Reading a nanobody interface on acyl carrier protein, one replacement at a time

The target is bacterial acyl carrier protein, a small helical protein that carries growing acyl chains during fatty acid synthesis; the chain shown may be one domain of it.

Target sequence: MSDSFENEMRDLVSDITEVPADKLIPEADFIDDLDVDSLKAIEIVAAVEKKYRVVIPEEDIPKLRNLAEITSYVNKLRQN

The binder is a nanobody of 122 residues, and both chains are numbered sequentially as shown, so the binder's numbers do not follow an antibody scheme.

Starting nanobody sequence: QVQLQESGGGLVQAGGSLRLSCAASGTISAILSAGWYRQAPGKERELVAGITFSGRTNYADSVKGRFTISRDNAKNTVYLQMNSLKPEDTAVYYCAVTIFNWGAPRPINEYWGQGTQVTVSS

Structure prediction before any mutation:
């Protein structure tokens, strides 16, 4: 997986959540580990849709709990 | 449990305006998507306006330019601003929302309001 794309995603998530980028460990759960507000977690998904011009199905949102999951998911969407 | 409170319907003259509100309360992490539907006597229920979790909107052709759907995530509330109302807009209007709850065994569920009557007189 490209570190460049993951770093882009880390910066996006950091801006929305105000979690410092160095605390955004790829497998850290946004809500359980990083105390991100649940509305902020949905805002991440919304911002990703806008930035990368993808549509994220609602049923997939519960799967997107950490930086690694979002990064992998968006990569898959962009290749379809 | 989630409850929906619809408000803002009623009787209005043609050319007038109404603002419908749909407030969700209960156990809610977020509203993902929402829509307003309407059903006139003798007709099938139709989608009037929808809004996604990212704010993308869609409208029935018959209401484009006159109706605006919006949301206030802090209040878990969805609105339908209805301008330039016509007698053909007379219907029962229903709010429908898709609610997300983190950690729930079934995290995504759909809820419907009871409906509110909108009557547009000529």

The target site combines a greasy patch with acidic residues. Target residues I42, A46, I61 and P62 lie on helices and offer nonpolar surface, while E49 and E58, also helical, offer negative charge. Nearby loops add V36, V55, I56 and R65. In the starting model, binder residue F53 in CDR2 covers much of the patch, with L32 in CDR1 and F100, P107 and I108 in CDR3 alongside. W102 in CDR3 reaches I31, S38, A41 and R65. Among the polar contacts, S33 hydrogen-bonds to E58, S54 hydrogen-bonds to E49, and R56 forms a salt bridge with E49. All structures and verdicts here come from computation, not from experiment.

The first variant is F53Y + R56K + P107A. In the starting design, F53 lies against I42, V45, A46, E49, E58 and I61, R56 pairs with E49, and P107 rests on P62. The calculation sees essentially no change, so the best design so far stays as it was. Y53 keeps every contact of F53 and adds hydrogen bonds to E49 and to the backbone of I56. K56 loses the salt bridge, while A107 still meets P62. A likely reading is that the polar gain at 53 offsets the charge pairing lost at 56, though the three replacements are not separated.

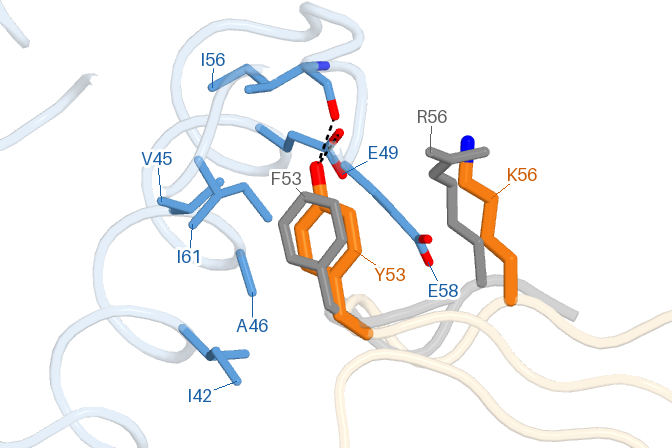
F53Y and R56K near target residues I42, V45, A46, E49, I56, E58 and I61, with the old side chains gray, the new ones orange and the target's residues blue. These views use one predicted model apiece and draw its polar contacts as dashes; some don't hold up in repeat predictions, and the text doesn't count them.

The variant A30L + S33V changes two CDR1 positions. A30 touches I42, and S33 hydrogen-bonds to E58 through both its backbone and its side chain. The variant is strongly disfavored by the calculation and is not carried forward. The model no longer places the binder reliably, so no new contacts can be read. Valine cannot supply the side-chain hydrogen bond of serine, which probably matters, but the larger L30 may share the blame.

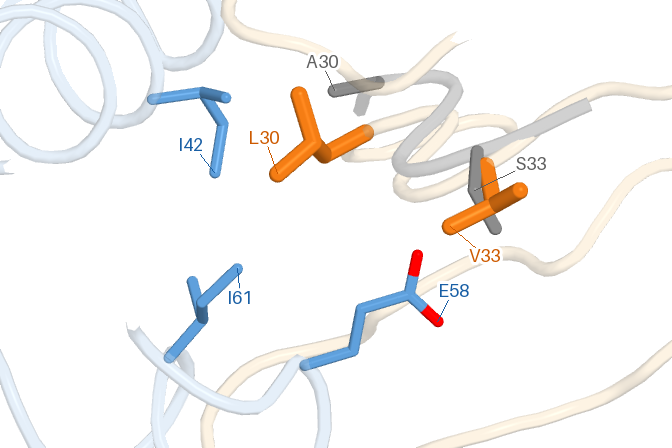
S33V and A30L laid onto the earlier design's pose, with target residues I42, E58 and I61.

S54Y is a single replacement in CDR2. S54 is a small residue that sits against A46 and hydrogen-bonds to E49. With tyrosine there, the variant is expected to be a far weaker binder, and the best design so far is kept. Its predicted placement is not trustworthy. Tyrosine can still form hydrogen bonds, so its much greater size is the more likely problem.

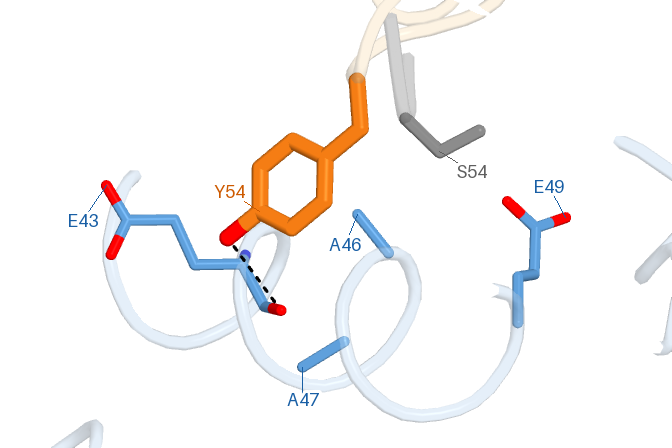
S54Y with target residues E43, A46, A47 and E49.

F53A tests the central CDR2 aromatic by itself. F53 spans I42, V45, A46, E49, E58 and I61, more target residues than any other binder side chain in the starting model. The calculation strongly disfavors the variant, which is set aside. No dependable arrangement of the two proteins emerges. Alanine is far too small to cover the same nonpolar surface, which plausibly explains the loss in this design.

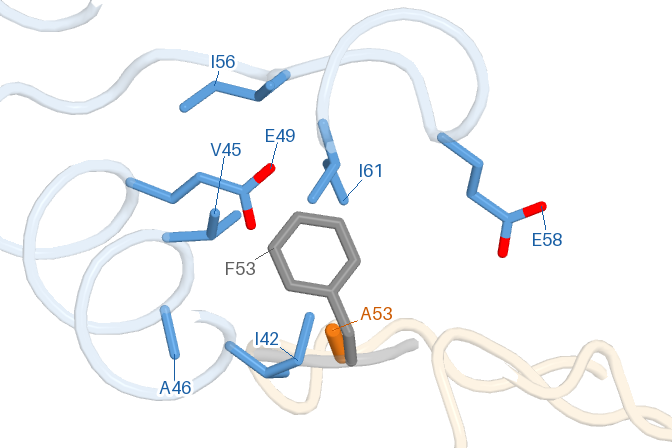
F53A with target residues I42, V45, A46, E49, I56, E58 and I61.

S33A + R56K removes the hydroxyl of S33, which hydrogen-bonds to E58, and exchanges R56, which pairs with E49, for another positive residue. This variant is expected to bind far more weakly, and neither replacement is kept. The prediction gives no reliable pose. R56K also occurs in the first variant, which holds level, so suspicion leans toward S33A and its missing side-chain hydrogen bond. That comparison is suggestive only, because the accompanying replacements differ.

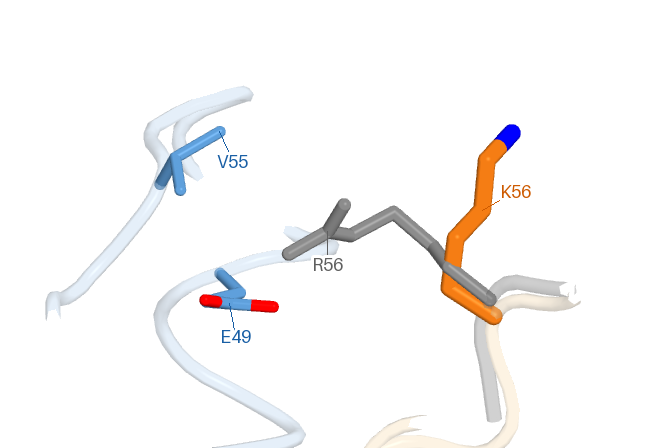
R56K laid onto the earlier design's pose, with target residues E49 and V55.

F53L + W102I replaces two aromatic residues with smaller aliphatic ones. F53 covers the patch around I42, A46 and I61, and W102 contacts I31, S38, A41 and R65. The calculation disfavors the variant strongly, leaving the best design so far in place. Its interface cannot be modelled with confidence. Both replacements stay nonpolar but give up aromatic surface, a plausible cause that cannot be assigned to either position.

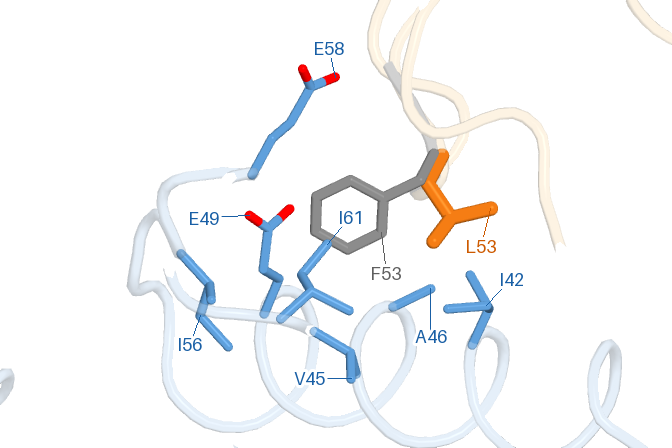
F53L laid onto the earlier design's pose, with target residues I42, V45, A46, E49, I56, E58 and I61.

L32I + S33L + F53L alters three neighbors at the site. L32 packs against I42, E58 and I61, S33 hydrogen-bonds to E58, and F53 spreads over the patch. The variant is predicted to be a much weaker binder and is dropped. Again the binder's position is left uncertain. L33 cannot make the side-chain hydrogen bond of serine, and L53 lacks the aromatic ring; either loss could contribute, and the result does not separate them from L32I.

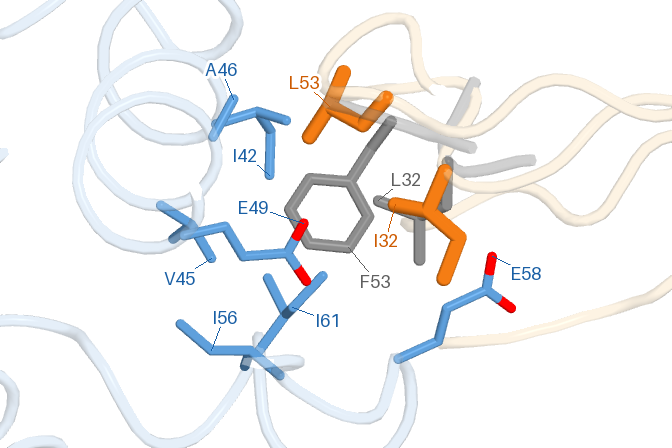
F53L and L32I laid onto the earlier design's pose, with target residues I42, V45, A46, E49, I56, E58 and I61.

L32R + G103N places a charged side chain at 32, where L32 meets I42, E58 and I61, and a polar one at 103, where glycine has no steady contact with the target. The calculation comes out strongly against the variant, so both changes are discarded. The model does not settle on a credible interface. A charged group is a poor match for the nonpolar I42 and I61, even with E58 close by, although G103N has not been ruled out as a cause.

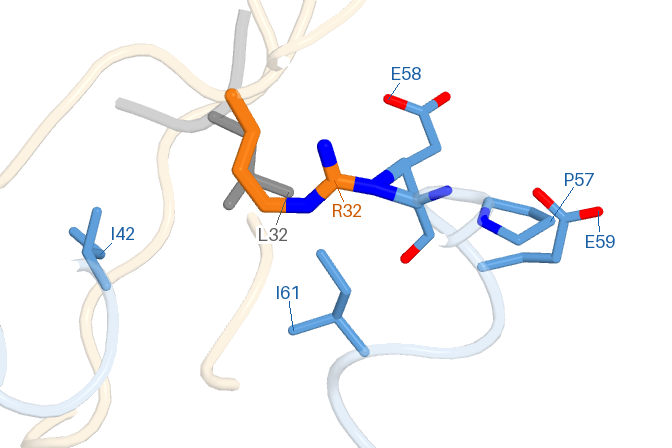
L32R with target residues I42, P57, E58, E59 and I61.

S29D + R56G + P107I touches three loops. S29 makes only light contact with S38 and L39, R56 pairs with E49, and P107 rests on P62. The variant is expected to be a far weaker binder, and the best design so far remains unchanged. No trustworthy pose is available. D29 adds negative charge facing a target rich in acidic residues, which may hurt, but the three effects cannot be told apart.

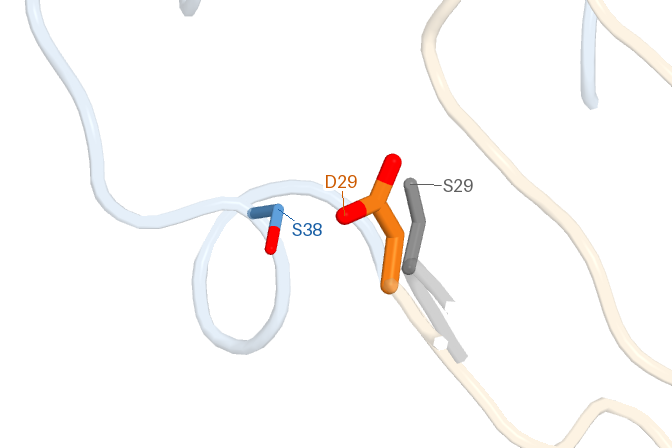
S29D with target residue S38.

T98V is a single replacement in CDR3, where T98 only grazes E58. The calculation disfavors it, plainly though less severely than many of the variants above, and T98 is retained. The predicted placement is not dependable. So slight a starting contact does not explain the drop; at most, one can note that valine offers nothing polar to the nearby glutamate.

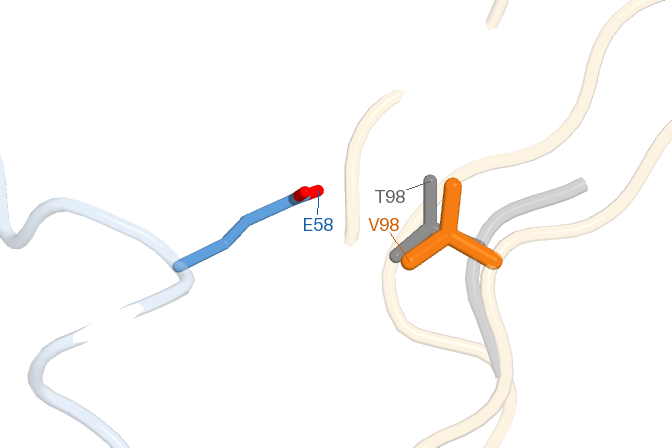
T98V with target residue E58.

S54I returns to the CDR2 serine that lies on A46 and hydrogen-bonds to E49. The variant is expected to be a weaker binder, by a clear margin, and S54 stays. Its pose cannot be trusted. Isoleucine, like the tyrosine tried here earlier, is bulkier than serine, so limited room is a plausible common cause; isoleucine also cannot make the side-chain hydrogen bond.

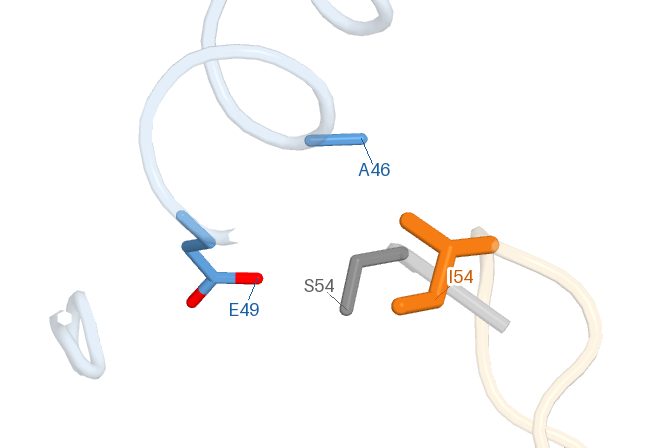
S54I with target residues A46 and E49.

S29N + L32V + R56L combines a light-contact position, S29, with L32, which packs on I42, E58 and I61, and R56, which pairs with E49. The calculation finds it roughly level with the best design so far, which is retained. V32 keeps I42 and E58 but loses I61, and neither N29 nor L56 holds a steady contact. F53 shifts, giving up V45, E49 and I61 while gaining L39 and E43. V32 is still nonpolar, which probably helps it to be tolerated.

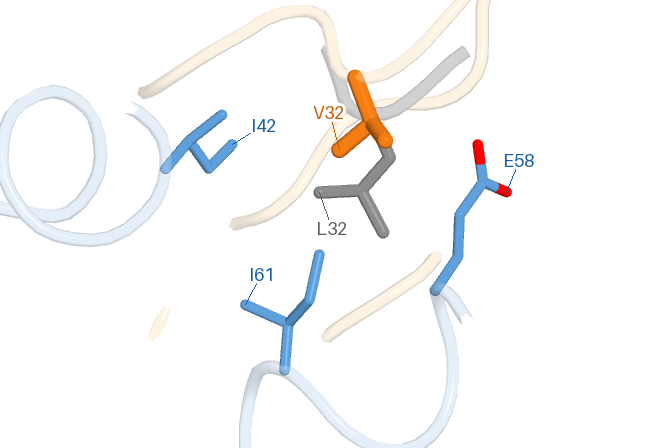
L32V with target residues I42, E58 and I61.

F100L is a single replacement in CDR3, where F100 packs on I42 and P62. The variant is favored by the calculation and becomes the best design so far, so L100 is carried forward. L100 keeps both contacts, W102 gains a hydrogen bond to S38, and A30 loses its contact with I42. Leucine is smaller than phenylalanine but still nonpolar, and may fit this spot more comfortably.

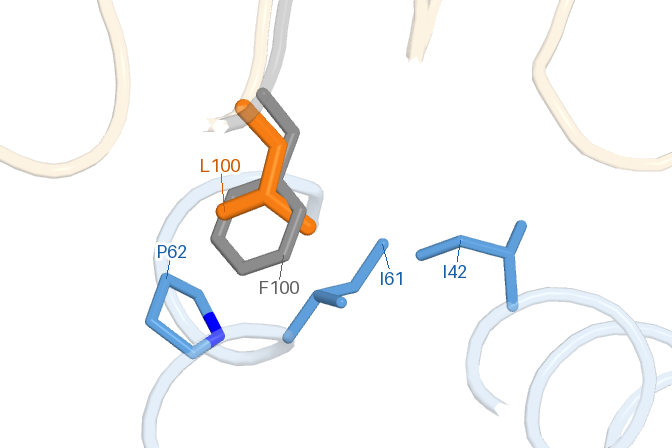
F100L with target residues I42, I61 and P62.

T52R + F53A + T98K builds on L100. T52 has no steady target contact, F53 packs on I42, V45, A46, E49 and I61, and T98 grazes E58. The calculation favors this variant, and all three replacements are carried forward. R52 forms a salt bridge with E49 and hydrogen-bonds to the backbone of I56, while K98 forms a salt bridge with E58. A53 keeps only faint contact with I42 and A46, and R56 loses its pairing with E49. The new opposite-charge pairs probably compensate for the lost aromatic surface, but the result does not show that F53A helps by itself.

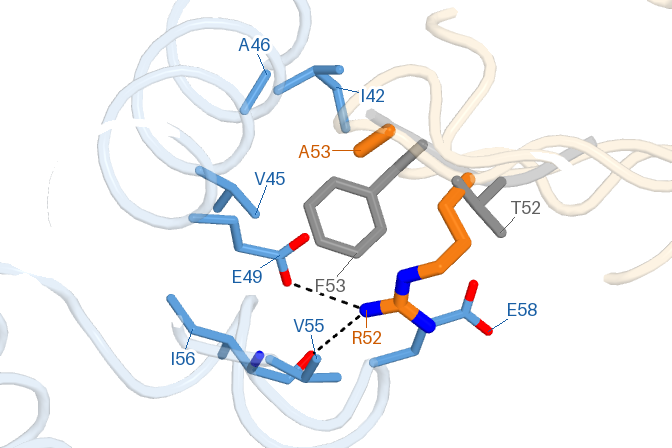
F53A and T52R with target residues I42, V45, A46, E49, V55, I56 and E58.

R56Y + N109K starts from that design, in which R56 only brushes V55 and N109 has no steady target contact. The variant is expected to be a stronger binder, and both replacements are kept. Y56 packs on E49 and V55 and hydrogen-bonds to the backbone of E49. R52 now also pairs with E58 and touches V55, and S54 regains A46, though the backbone hydrogen bond from L100 to S38 disappears. K109 still makes no steady contact. Tyrosine's mix of aromatic surface and polarity likely suits this edge, though the pair is not separated.

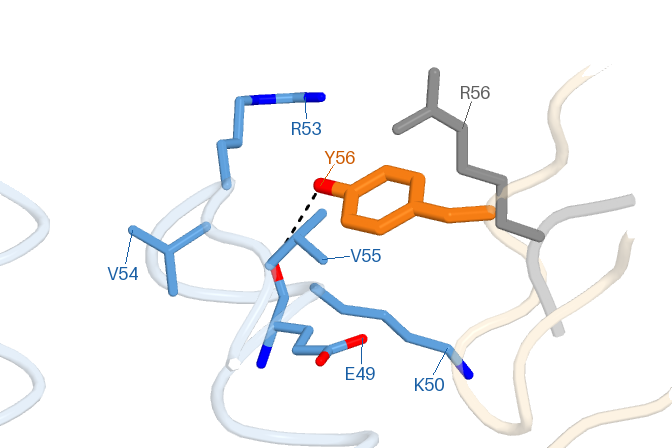
R56Y with target residues E49, K50, R53, V54 and V55.

L100S revisits the CDR3 leucine, which now packs on S38, I42 and P62. The variant is strongly disfavored by the calculation, and L100 is retained. S100 only skims I42. K98 gains packing on E58 and W102 gains I61, but W102 loses V36 and R65. A small polar side chain is a poor substitute for leucine against this nonpolar surface, which probably accounts for the drop.

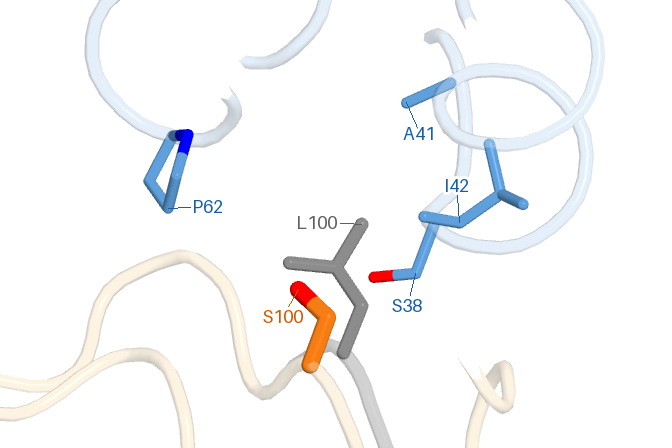
L100S with target residues S38, A41, I42 and P62.

The overall best is therefore the design carrying T52R, F53A, R56Y, T98K, F100L and N109K, which the calculation favors by a large margin over the starting nanobody.

Final nanobody sequence: QVQLQESGGGLVQAGGSLRLSCAASGTISAILSAGWYRQAPGKERELVAGIRASGYTNYADSVKGRFTISRDNAKNTVYLQMNSLKPEDTAVYYCAVKILNWGAPRPIKEYWGQGTQVTVSS

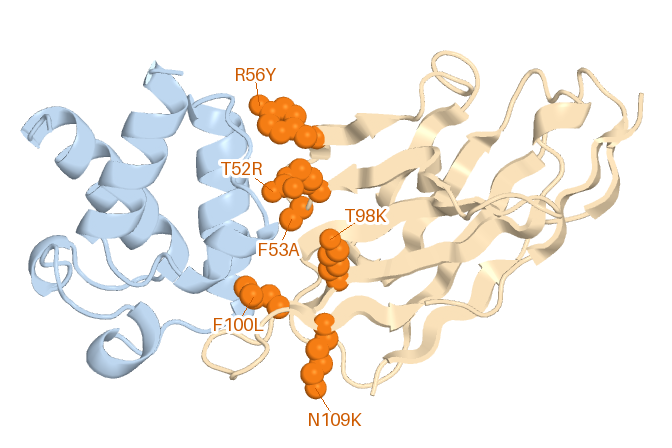
The whole final complex, with the target pale blue, the binder pale orange and the side chains that differ from the start as orange spheres.

What the predictions favor is a binder that covers the nonpolar patch and answers the acidic residues beside it. In CDR3, position 100 needs a nonpolar side chain: leucine is preferred to phenylalanine, and serine fails. W102 makes the broadest contact in the final model, so a large aromatic is the sensible choice, although its only replacement was tested together with another. In CDR1, position 32 suits a nonpolar residue, and S33 is best kept for its hydrogen bond to E58; every variant that replaces S33 does badly, but never with that change alone.

Positive charge is well placed at 52 and 98, where R52 pairs with E49 and E58, and K98 with E58. Position 54 should stay small, since both larger residues tried there lose ground. At 56, tyrosine looks best, while the arginine's salt bridge seems dispensable in some combinations. Position 53 depends on its surroundings: alanine is costly in the starting design, yet acceptable alongside R52 and K98. The predictions advise against bulk at 54, polar residues at 100 and, more tentatively, positive charge at 32 or negative charge at 29.